A binder at this site had to cover a patchwork of chemistry, with exposed hydrophobic side chains lying among charged ones and among backbone groups that need hydrogen-bond partners once water is displaced. The target was a bacterial dinitrogenase iron-molybdenum cofactor biosynthesis protein, and the binder was a 120-residue nanobody. All structures and outcomes here were computed rather than measured, so every effect on binding is a prediction.

Target sequence: MQKLKVAFATDNGKTFMGRHFGDADYYHIYEIDENNSELINIIKNTTEEEDIHADPKKAGSIAKLLKQENVQIVVSKIFGPNIKRIKKKFVCILMKQNSIENGIDVIKTNFLTIAEEWEIGENRKHLSL

Starting nanobody: QVQLQESGGGLVQAGGSLRLSCAASGSITKIYIMGWYRQAPGKQRELVAHSNYGGIPQYADSVKGRFTISRDNAKNTVYLQMNSLKPEDTAVYYCNAIGADSGGEILEYWGQGTQVTVSS

Predicted starting complex, target first:
């Protein structure tokens, strides 16, 4: 696969937020390869604010929207307990970088490793970058 | 600078239909989300529907099954087909658009609104 579709959990499009993946105000969807990135879509989160960290209805609703966009990779600073369900559908990247721009650079550098993890399917592990 | 122009509002009998249009013009980068909010007198503005660039819609529960959002990305235009209209749909309908600058920062735009009045 020459490009990966990567969704970044963000409230502002520039930085990662300090809340669980399912609580972001937006999901910015990029197409990324080793050399290039392009913002191709945005999903606005209209679900109710999370009162319980492991709310399966909220995580399921966002995951469904992301699958409809053919997203393969999901990126957040925090995933919470729902990572167990999410990693069956996506490669989950626990991001150490603060900015989306730096997160994209780290993904480009690790592109082949991430692509290999996607190919594992439901037995994949999360990545920390 | 992006400007949003709504059209298609008016007076209609309960059970009738209207189609709203909103065209974006100006210094346009890619507009990722386009949609509609509405505000009735004395009430807060509320989401009606929005559509992302791929055309995936999200609807308020009060309009599901009656309203359909669609968009034409080549024209930077969003449409709202409103069927089975009810008096409680009476409101000013505002076009909303969300874009991003080169750094990915969210940019939000609003139209001036178009009146929809549904008589019983």
């Amino acid at each position: 696969m020459q490009k990966l579709k990567v969704a970044f959990a963000t409230d502002n499009g520039k930085t990662f937020m300090g809340r669980h993946f399912g609580d972001a105000d937006y999901y910015h969807i990029y197409e990324i390869d080793e050399n290039n990135s392009e913002l191709i879509n945005i999903i606005k989160n209209t679900t109710e604010e999370e009162d319980i960290h492991a709310d399966p209805k909220k995580a399921g609703s966002i995951a469904k929207l992301l699958k409809q966009e053919n997203v393969q990779i999901v990126v957040s600073k925090i995933f919470g307990p729902n990572i167990k369900r999410i990693k069956k559908k996506f490669v989950c990247i626990l991001m150490k970088q603060n900015s989306i721009e730096n997160g994209i650079d780290v993904i480009k550098t690790n592109f082949l490793t991430i692509a290999e993890e996607w190919e594992i399917g439901e037995n994949r592990k999360h990545l920390s970058l | 600078q992006v400007q949003l122009q709504e059209s298609g509002g008016g007076l209609v009998q309960a059970g009738g239909s209207l189609r709203l249009s909103c065209a974006a013009s100006g210094s346009i980068t890619k507009i990722y989300i386009m949609g509609w909010y509405r505000q009735a007198p004395g009430k807060q503005r509320e989401l009606v529907a929005h559509s992302n660039y791929g055309g995936i819609p999200q609807y308020a529960d009060s309009v599901k099954g009656r309203f359909t959002i669609s968009r034409d990305n080549a024209k930077n235009t969003v449409y709202l087909q409103m069927n089975s209209l009810k008096p409680e749909d009476t409101a000013v309908y505002y076009c909303n658009a969300i874009g991003a600058d080169s750094g990915g920062e969210i940019l939000e735009y609003w139209g001036q609104g178009t009146q929809v009045t549904v008589s019983s």

Numbering runs sequentially along each chain and follows no antibody scheme. The site centred on the target strand from E38 to K44, with Y26 and H28 on another strand, a loop at N12 to K14, and a helix bearing L65, Q68 and E69. The nanobody met the central strand with CDR1, the strand and helix with CDR2, and the loop and Y26 with CDR3. Each mutant was made from the running best and compared with it. Replacements always refer to the binder, and target residues are identified as such.

The first mutant combined Y32->N, Q58->L, G104->Y and I106->V, and it ranked far lower than the start. In CDR1, Y32 had lain along target L39 to I42 and hydrogen-bonded to the L39 backbone. Q58 in CDR2 had bonded to target T46 and the K44 backbone, which a leucine side chain cannot do. In CDR3, G104 had sat close to the target loop, and I106 against target N12 and Y26. The mutant could not be placed reliably, so its contacts were unknown and no single replacement could be blamed.

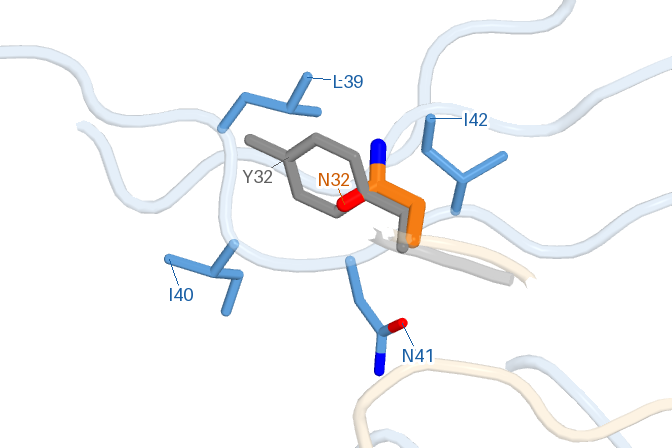
Y32->N beside target L39, I40, N41 and I42, with the mutant laid onto the earlier pose, the old side chain gray, the new one orange and target residues blue. In every panel, a dashed line is a polar contact in that particular model; the discussion ignores those that don't recur across predictions.

With Y53->I, G55->L and I56->T in CDR2 and G99->R in CDR3, predicted affinity increased. Position 53 kept its backbone hydrogen bond to target N41. L55 reached target I43, Q68 and E69, where glycine had made no lasting contact, while T56 largely gave up the isoleucine's contact with the helix. R99 found no steady partner. Elsewhere, binder N52 traded its bond to target E69 for one to the I42 backbone, and the G104 backbone bonded to target H28. All four replacements were carried forward, with their separate contributions unresolved.

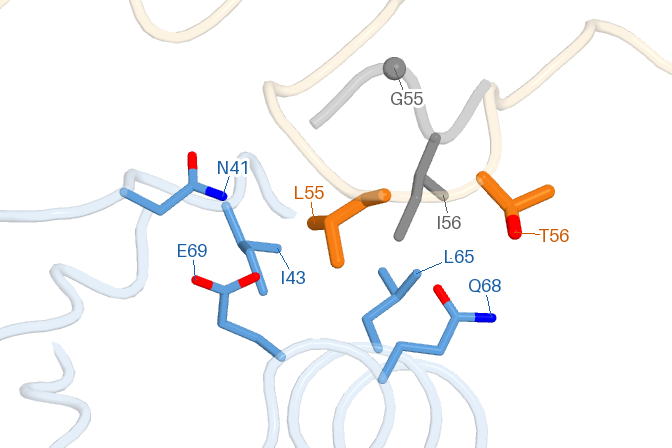
G55->L and I56->T near target N41, I43, L65, Q68 and E69, with the old binder laid onto the new pose.

K30->R, in CDR1, was predicted to be tolerated, with no clear gain. The lysine had hydrogen-bonded to the backbone of target I40, whereas arginine only grazed that residue, suggesting that the bond was worth little. K30 stayed.

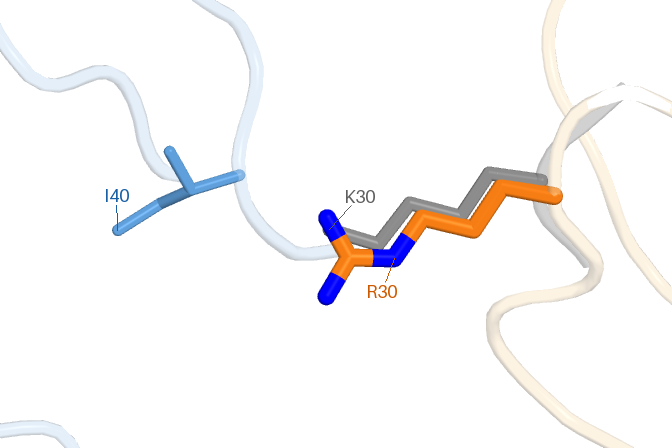
K30->R next to target I40.

A mutant carrying I53->Y, L55->G, T56->I and I98->E ranked lower. The CDR2 reversions removed the leucine's contacts and restored those of I56 with target Q68 and E69. In CDR3, E98 still touched target Y26 and K44 as isoleucine had, adding a hydrogen bond to the first and a salt bridge to the second. The cost of stripping water from a carboxylate may have cancelled those gains, but the reversions could equally have caused the drop.

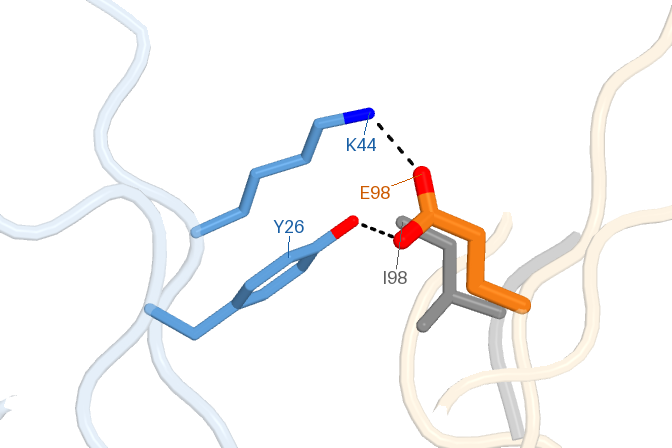
I98->E with target Y26 and K44.

Shortening a CDR3 acid by E108->D left the ranking essentially unchanged. Glutamate had formed a salt bridge with target K44, while aspartate lost it and only brushed target Y26. The bridge therefore seemed dispensable, although E108 was retained.

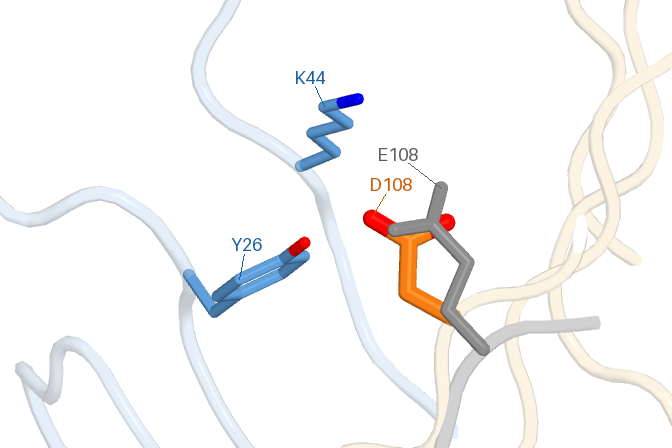
E108->D near target Y26 and K44.

Together, Y32->Q, N52->V and G104->N were predicted to impair binding severely. They removed the aromatic ring from the target strand, took away the amide that bonded to the target I42 backbone, and added a side chain where the binder's backbone met target H28. Any of these might have mattered, and modelling found no dependable arrangement of the complex to distinguish them.

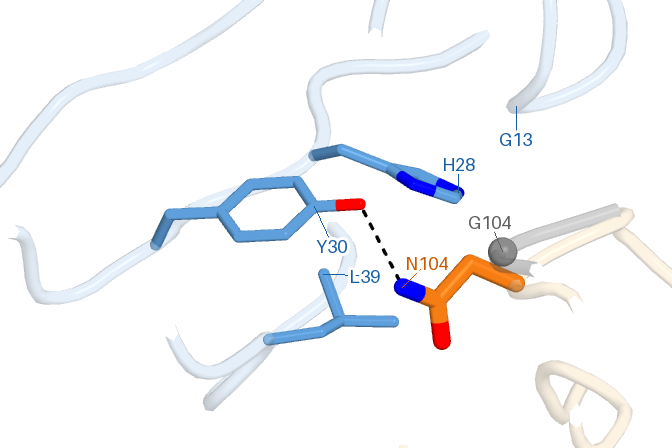
G104->N among target G13, H28, Y30 and L39.

The predicted effect of I33->T, G54->L and G103->V was strongly negative. I33 in CDR1 had rested against target I42 and K44, but the smaller, more polar threonine kept only a faint touch on I42. L54 gained contact with target N41 and E69, and V103 remained at the fringe near target K14. The backbone bonds from binder I53 to target N41 and from G104 to target H28 both disappeared. Filling the two glycine positions may have distorted their loops, compounding the lost hydrophobic contact.

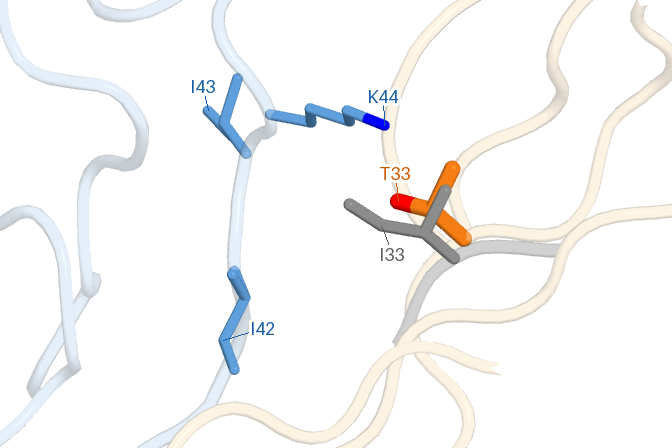
I33->T beside target I42, I43 and K44.

Y32->K, E105->T, I106->L and E108->N, made together, also ranked far lower. Besides the tyrosine, this mutant gave up the acids next to target K14 and K44 and reshaped I106, which had fitted against target N12, Y26, H28 and I42. Losing negative charge while adding a lysine plausibly suited those target lysines poorly, but the binder's position was too uncertain to check this.

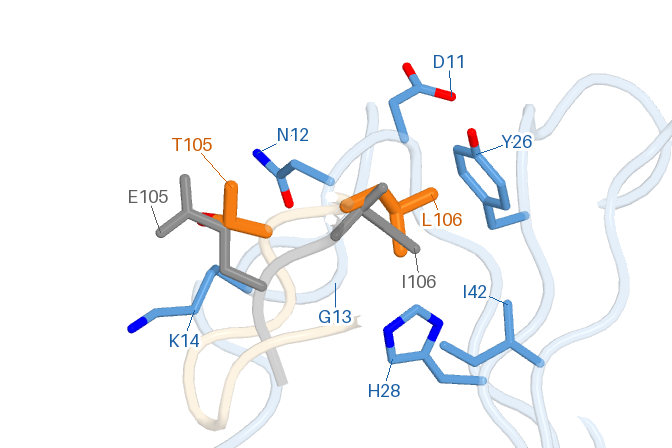
I106->L and E105->T near target D11, N12, G13, K14, Y26, H28 and I42, with the mutant laid onto the earlier pose.

Predicted affinity decreased with K30->I, Y32->S, G103->T and I106->T. I30 made no steady contact, and S32 touched only I42 of the target stretch that tyrosine had covered. The T103 backbone bonded to target K14. T106 gained hydrogen bonds to target H28 and the N12 and G13 backbone, but lost contact with I42. The new polar contacts apparently did not make up for the surface left uncovered.

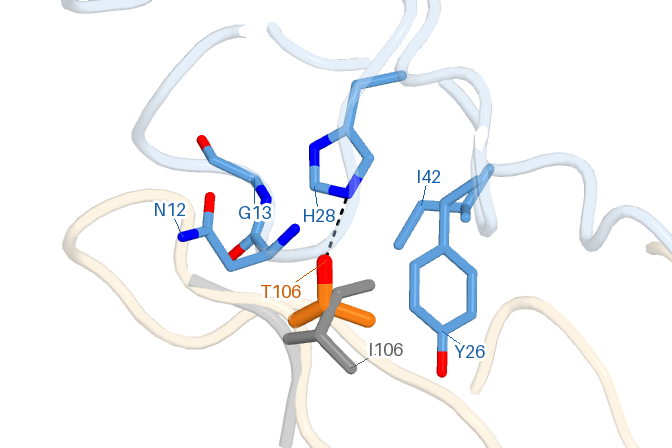
I106->T with target N12, G13, Y26, H28 and I42.

The CDR2 replacements H50->I, I53->L and L55->Y were predicted to be advantageous. I50 settled against target K44 and T46, which histidine had only skimmed, and L53 preserved the backbone bond to target N41. Y55 held none of the leucine's contacts steadily, so its own contacts did not explain the gain. Binder Q58, however, recovered its hydrogen bonds to target T46 and the K44 backbone, hinting at a better-seated loop. This mutant became the running best.

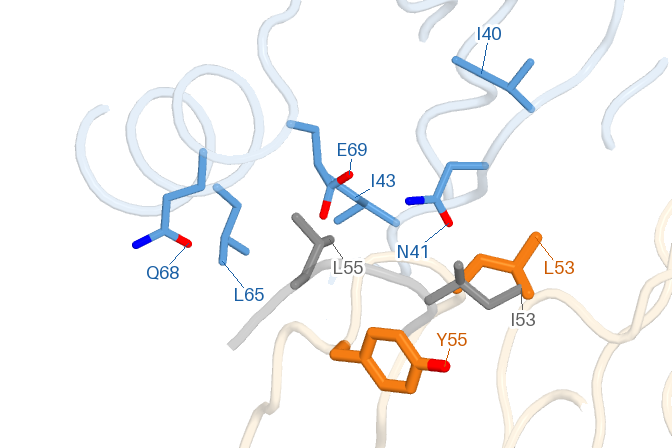
L55->Y and I53->L near target I40, N41, I43, L65, Q68 and E69.

Reversing one of those replacements, I50->H, had a neutral predicted effect. Histidine touched target T46 but no longer lay against K44. The isoleucine's extra contact was thus unlikely to account for the preceding gain by itself, though I50 remained in the running best.

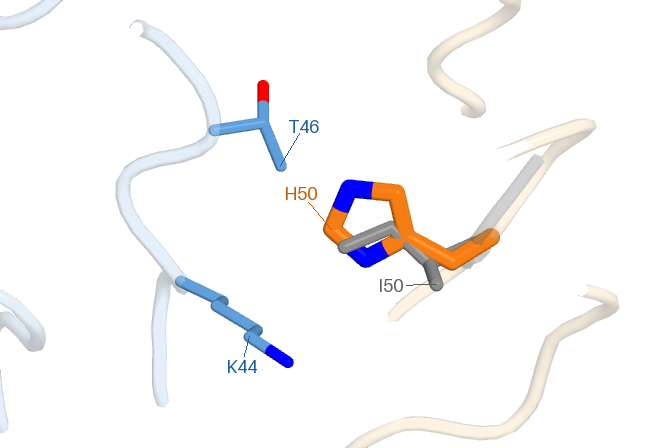
I50->H beside target K44 and T46.

The set N52->E, T56->G, I98->V and A100->P was predicted to be highly damaging. In the running best, both N52 and T56 hydrogen-bonded to target E69. Glutamate would bring a like charge toward that acid, and glycine has no hydroxyl to offer it. In CDR3, valine trimmed the side chain against target Y26, and proline constrained the backbone near target L39 and I42. These explanations remained conjecture, because no trustworthy model of the complex emerged.

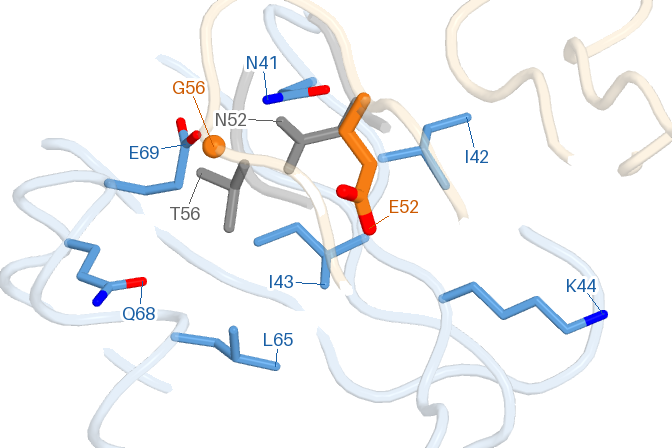
N52->E and T56->G near target N41, I42, I43, K44, L65, Q68 and E69.

Restoring the starting residues through I50->H, L53->Y and Y55->G gave about the same ranking, and the running best stood. H50 touched target K44 and T46, Y53 kept the backbone bond to target N41, and position 55 lacked a steady partner either way. This mutant differed from the start only by T56 and R99, which suggested that one or both carried much of the progress so far.

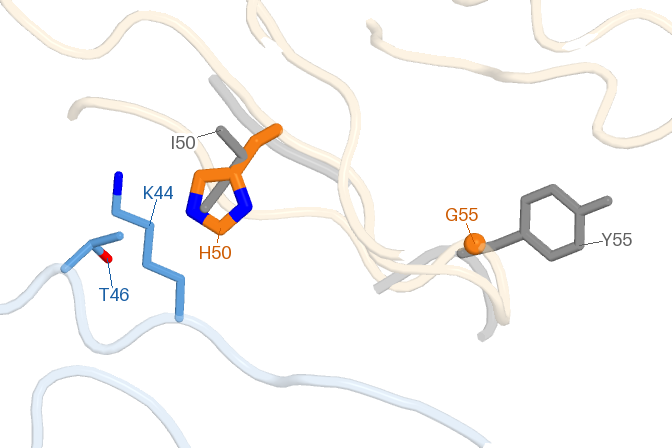
I50->H and Y55->G, with target K44 and T46.

Tried in this newer background, K30->R made no appreciable difference to predicted affinity. The lysine now formed a salt bridge with target E38, and arginine preserved it while adding a hydrogen bond to the target L39 backbone. Either basic residue seemed adequate, and lysine was kept.

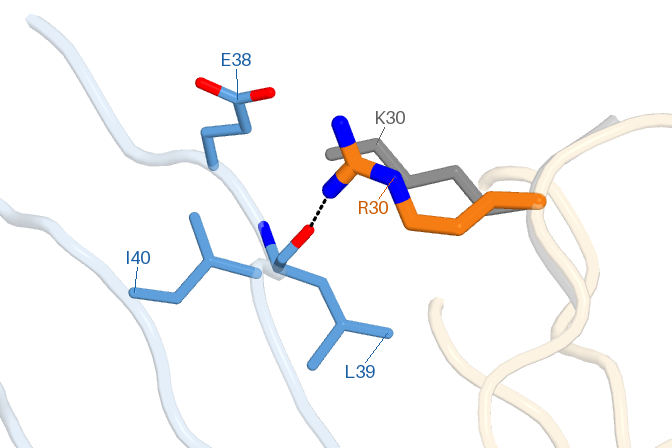
K30->R with target E38, L39 and I40.

L53->V, G103->F and E105->R were jointly predicted to impair binding. V53 maintained the backbone bond to target N41, and F103 gained contact with target K14. R105 lay against that same lysine, placing a positive charge where an acid had been. Repulsion was a likely contributor, although binder I50 and Q58 also lost contacts with target K44.

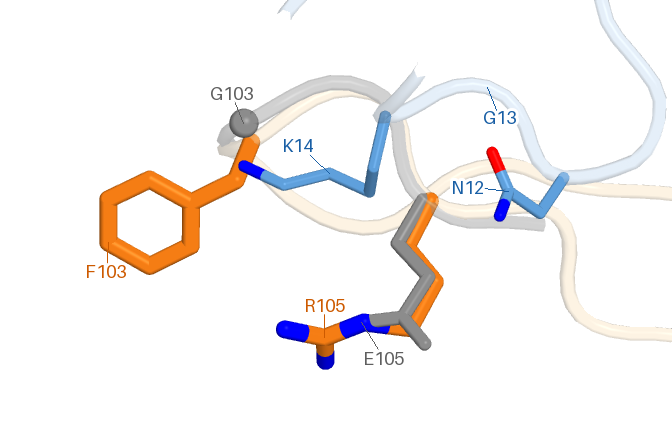
E105->R and G103->F beside target N12, G13 and K14.

The single CDR2 replacement P57->T was predicted to improve binding. Neither proline nor threonine made steady contact with the target, but the backbone of neighbouring T56 gained a hydrogen bond to target E69, while I50 lost contact with target T46. Removing the proline ring may have freed the loop to approach the helix more favourably. T57 joined the running best.

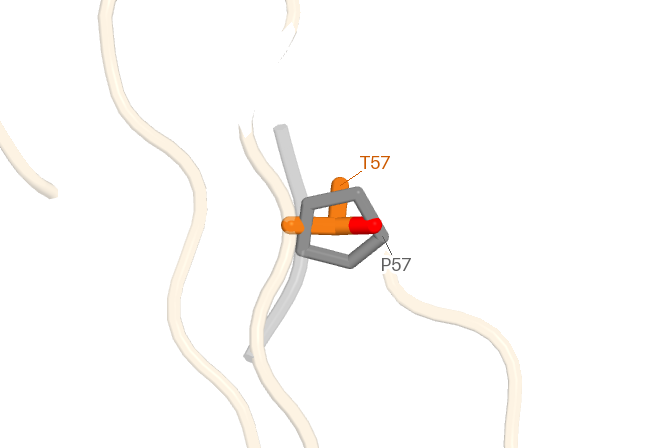
P57->T, with no target residue close enough to be drawn.

On its own, Y32->D ranked lower. Aspartate touched only target I42, losing the tyrosine's contacts with L39, I40 and N41 and its hydrogen bond to the L39 backbone. The binder's K30 salt bridge to target E38 and a T56 bond to target E69 went too. This isolated replacement supported the inference that the strand needed a long, broad side chain here, consistent with the decline of every earlier mutant lacking Y32.

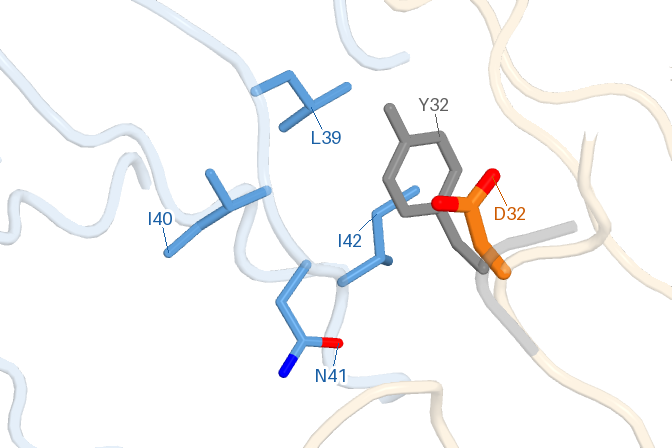
Y32->D against target L39, I40, N41 and I42.

Predicted affinity decreased sharply with Y32->S, I33->L and L53->T. Serine again reached only target I42, and L33 kept I42 but lost target K44. T53 still hydrogen-bonded to target N41, though no longer through its backbone. The bond from binder G104 to target H28 also vanished. Weakening adjacent CDR1 contacts together probably loosened the hold on the strand, but the three effects could not be separated.

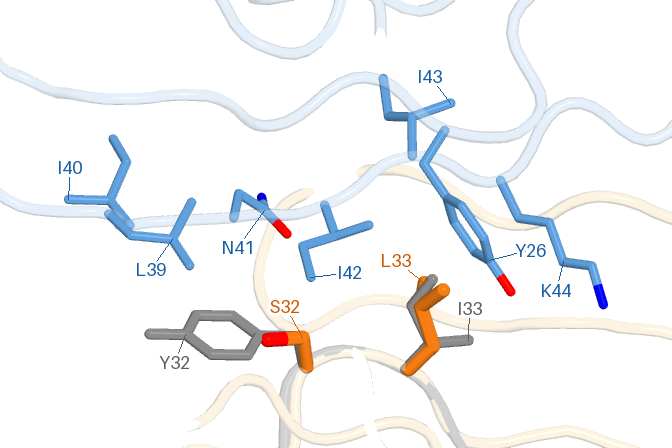
Y32->S and I33->L near target Y26, L39, I40, N41, I42, I43 and K44.

The best design overall was the mutant that introduced T57. It ranked far higher than the start, had a confidently modelled interface, and carried H50->I, Y53->L, G55->Y, I56->T, P57->T and G99->R.

Final nanobody: QVQLQESGGGLVQAGGSLRLSCAASGSITKIYIMGWYRQAPGKQRELVAISNLGYTTQYADSVKGRFTISRDNAKNTVYLQMNSLKPEDTAVYYCNAIRADSGGEILEYWGQGTQVTVSS

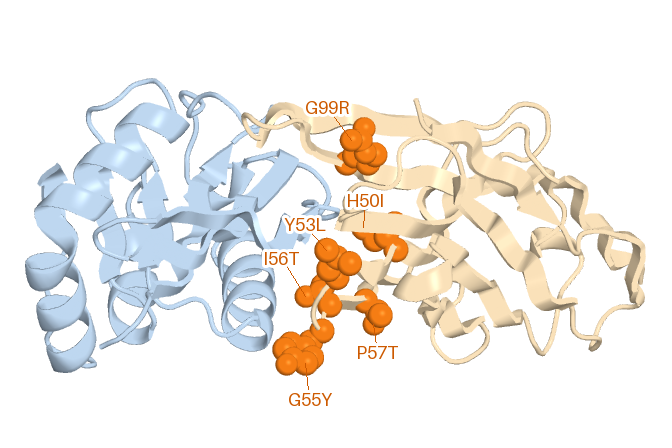
The whole final complex, with the target pale blue, the binder pale orange and the side chains that differ from the start as orange spheres.

The predictions favored, above all, broad coverage of the target strand from L39 to K44. Tyrosine at binder position 32 supplied both a large surface and a hydrogen bond to the target backbone. Isoleucine at 33 covered target I42 and K44, and isoleucine at 106 spanned target N12, Y26, H28 and I42, although neither was tested alone. At the helix, the favored arrangement was neutral hydrogen-bond donors toward target E69, provided by N52 and T56, with threonine in place of proline at 57. The best design also kept Q58 bonded to target K44 and T46, a glycine at 104 bonded to target H28, and an acid at 105 facing target K14.

There was more latitude at binder positions 50, 53 and 55, and either lysine or arginine at 30 and either acid at 108 served. R99 was carried along without a demonstrated role. The predictions argued most clearly against small or polar substitutes for Y32. Less directly, they argued against like charges next to target K14 or E69, against bulk at binder glycines 54, 103 and 104, and against exchanging well-fitted hydrophobic contact for additional hydrogen bonds.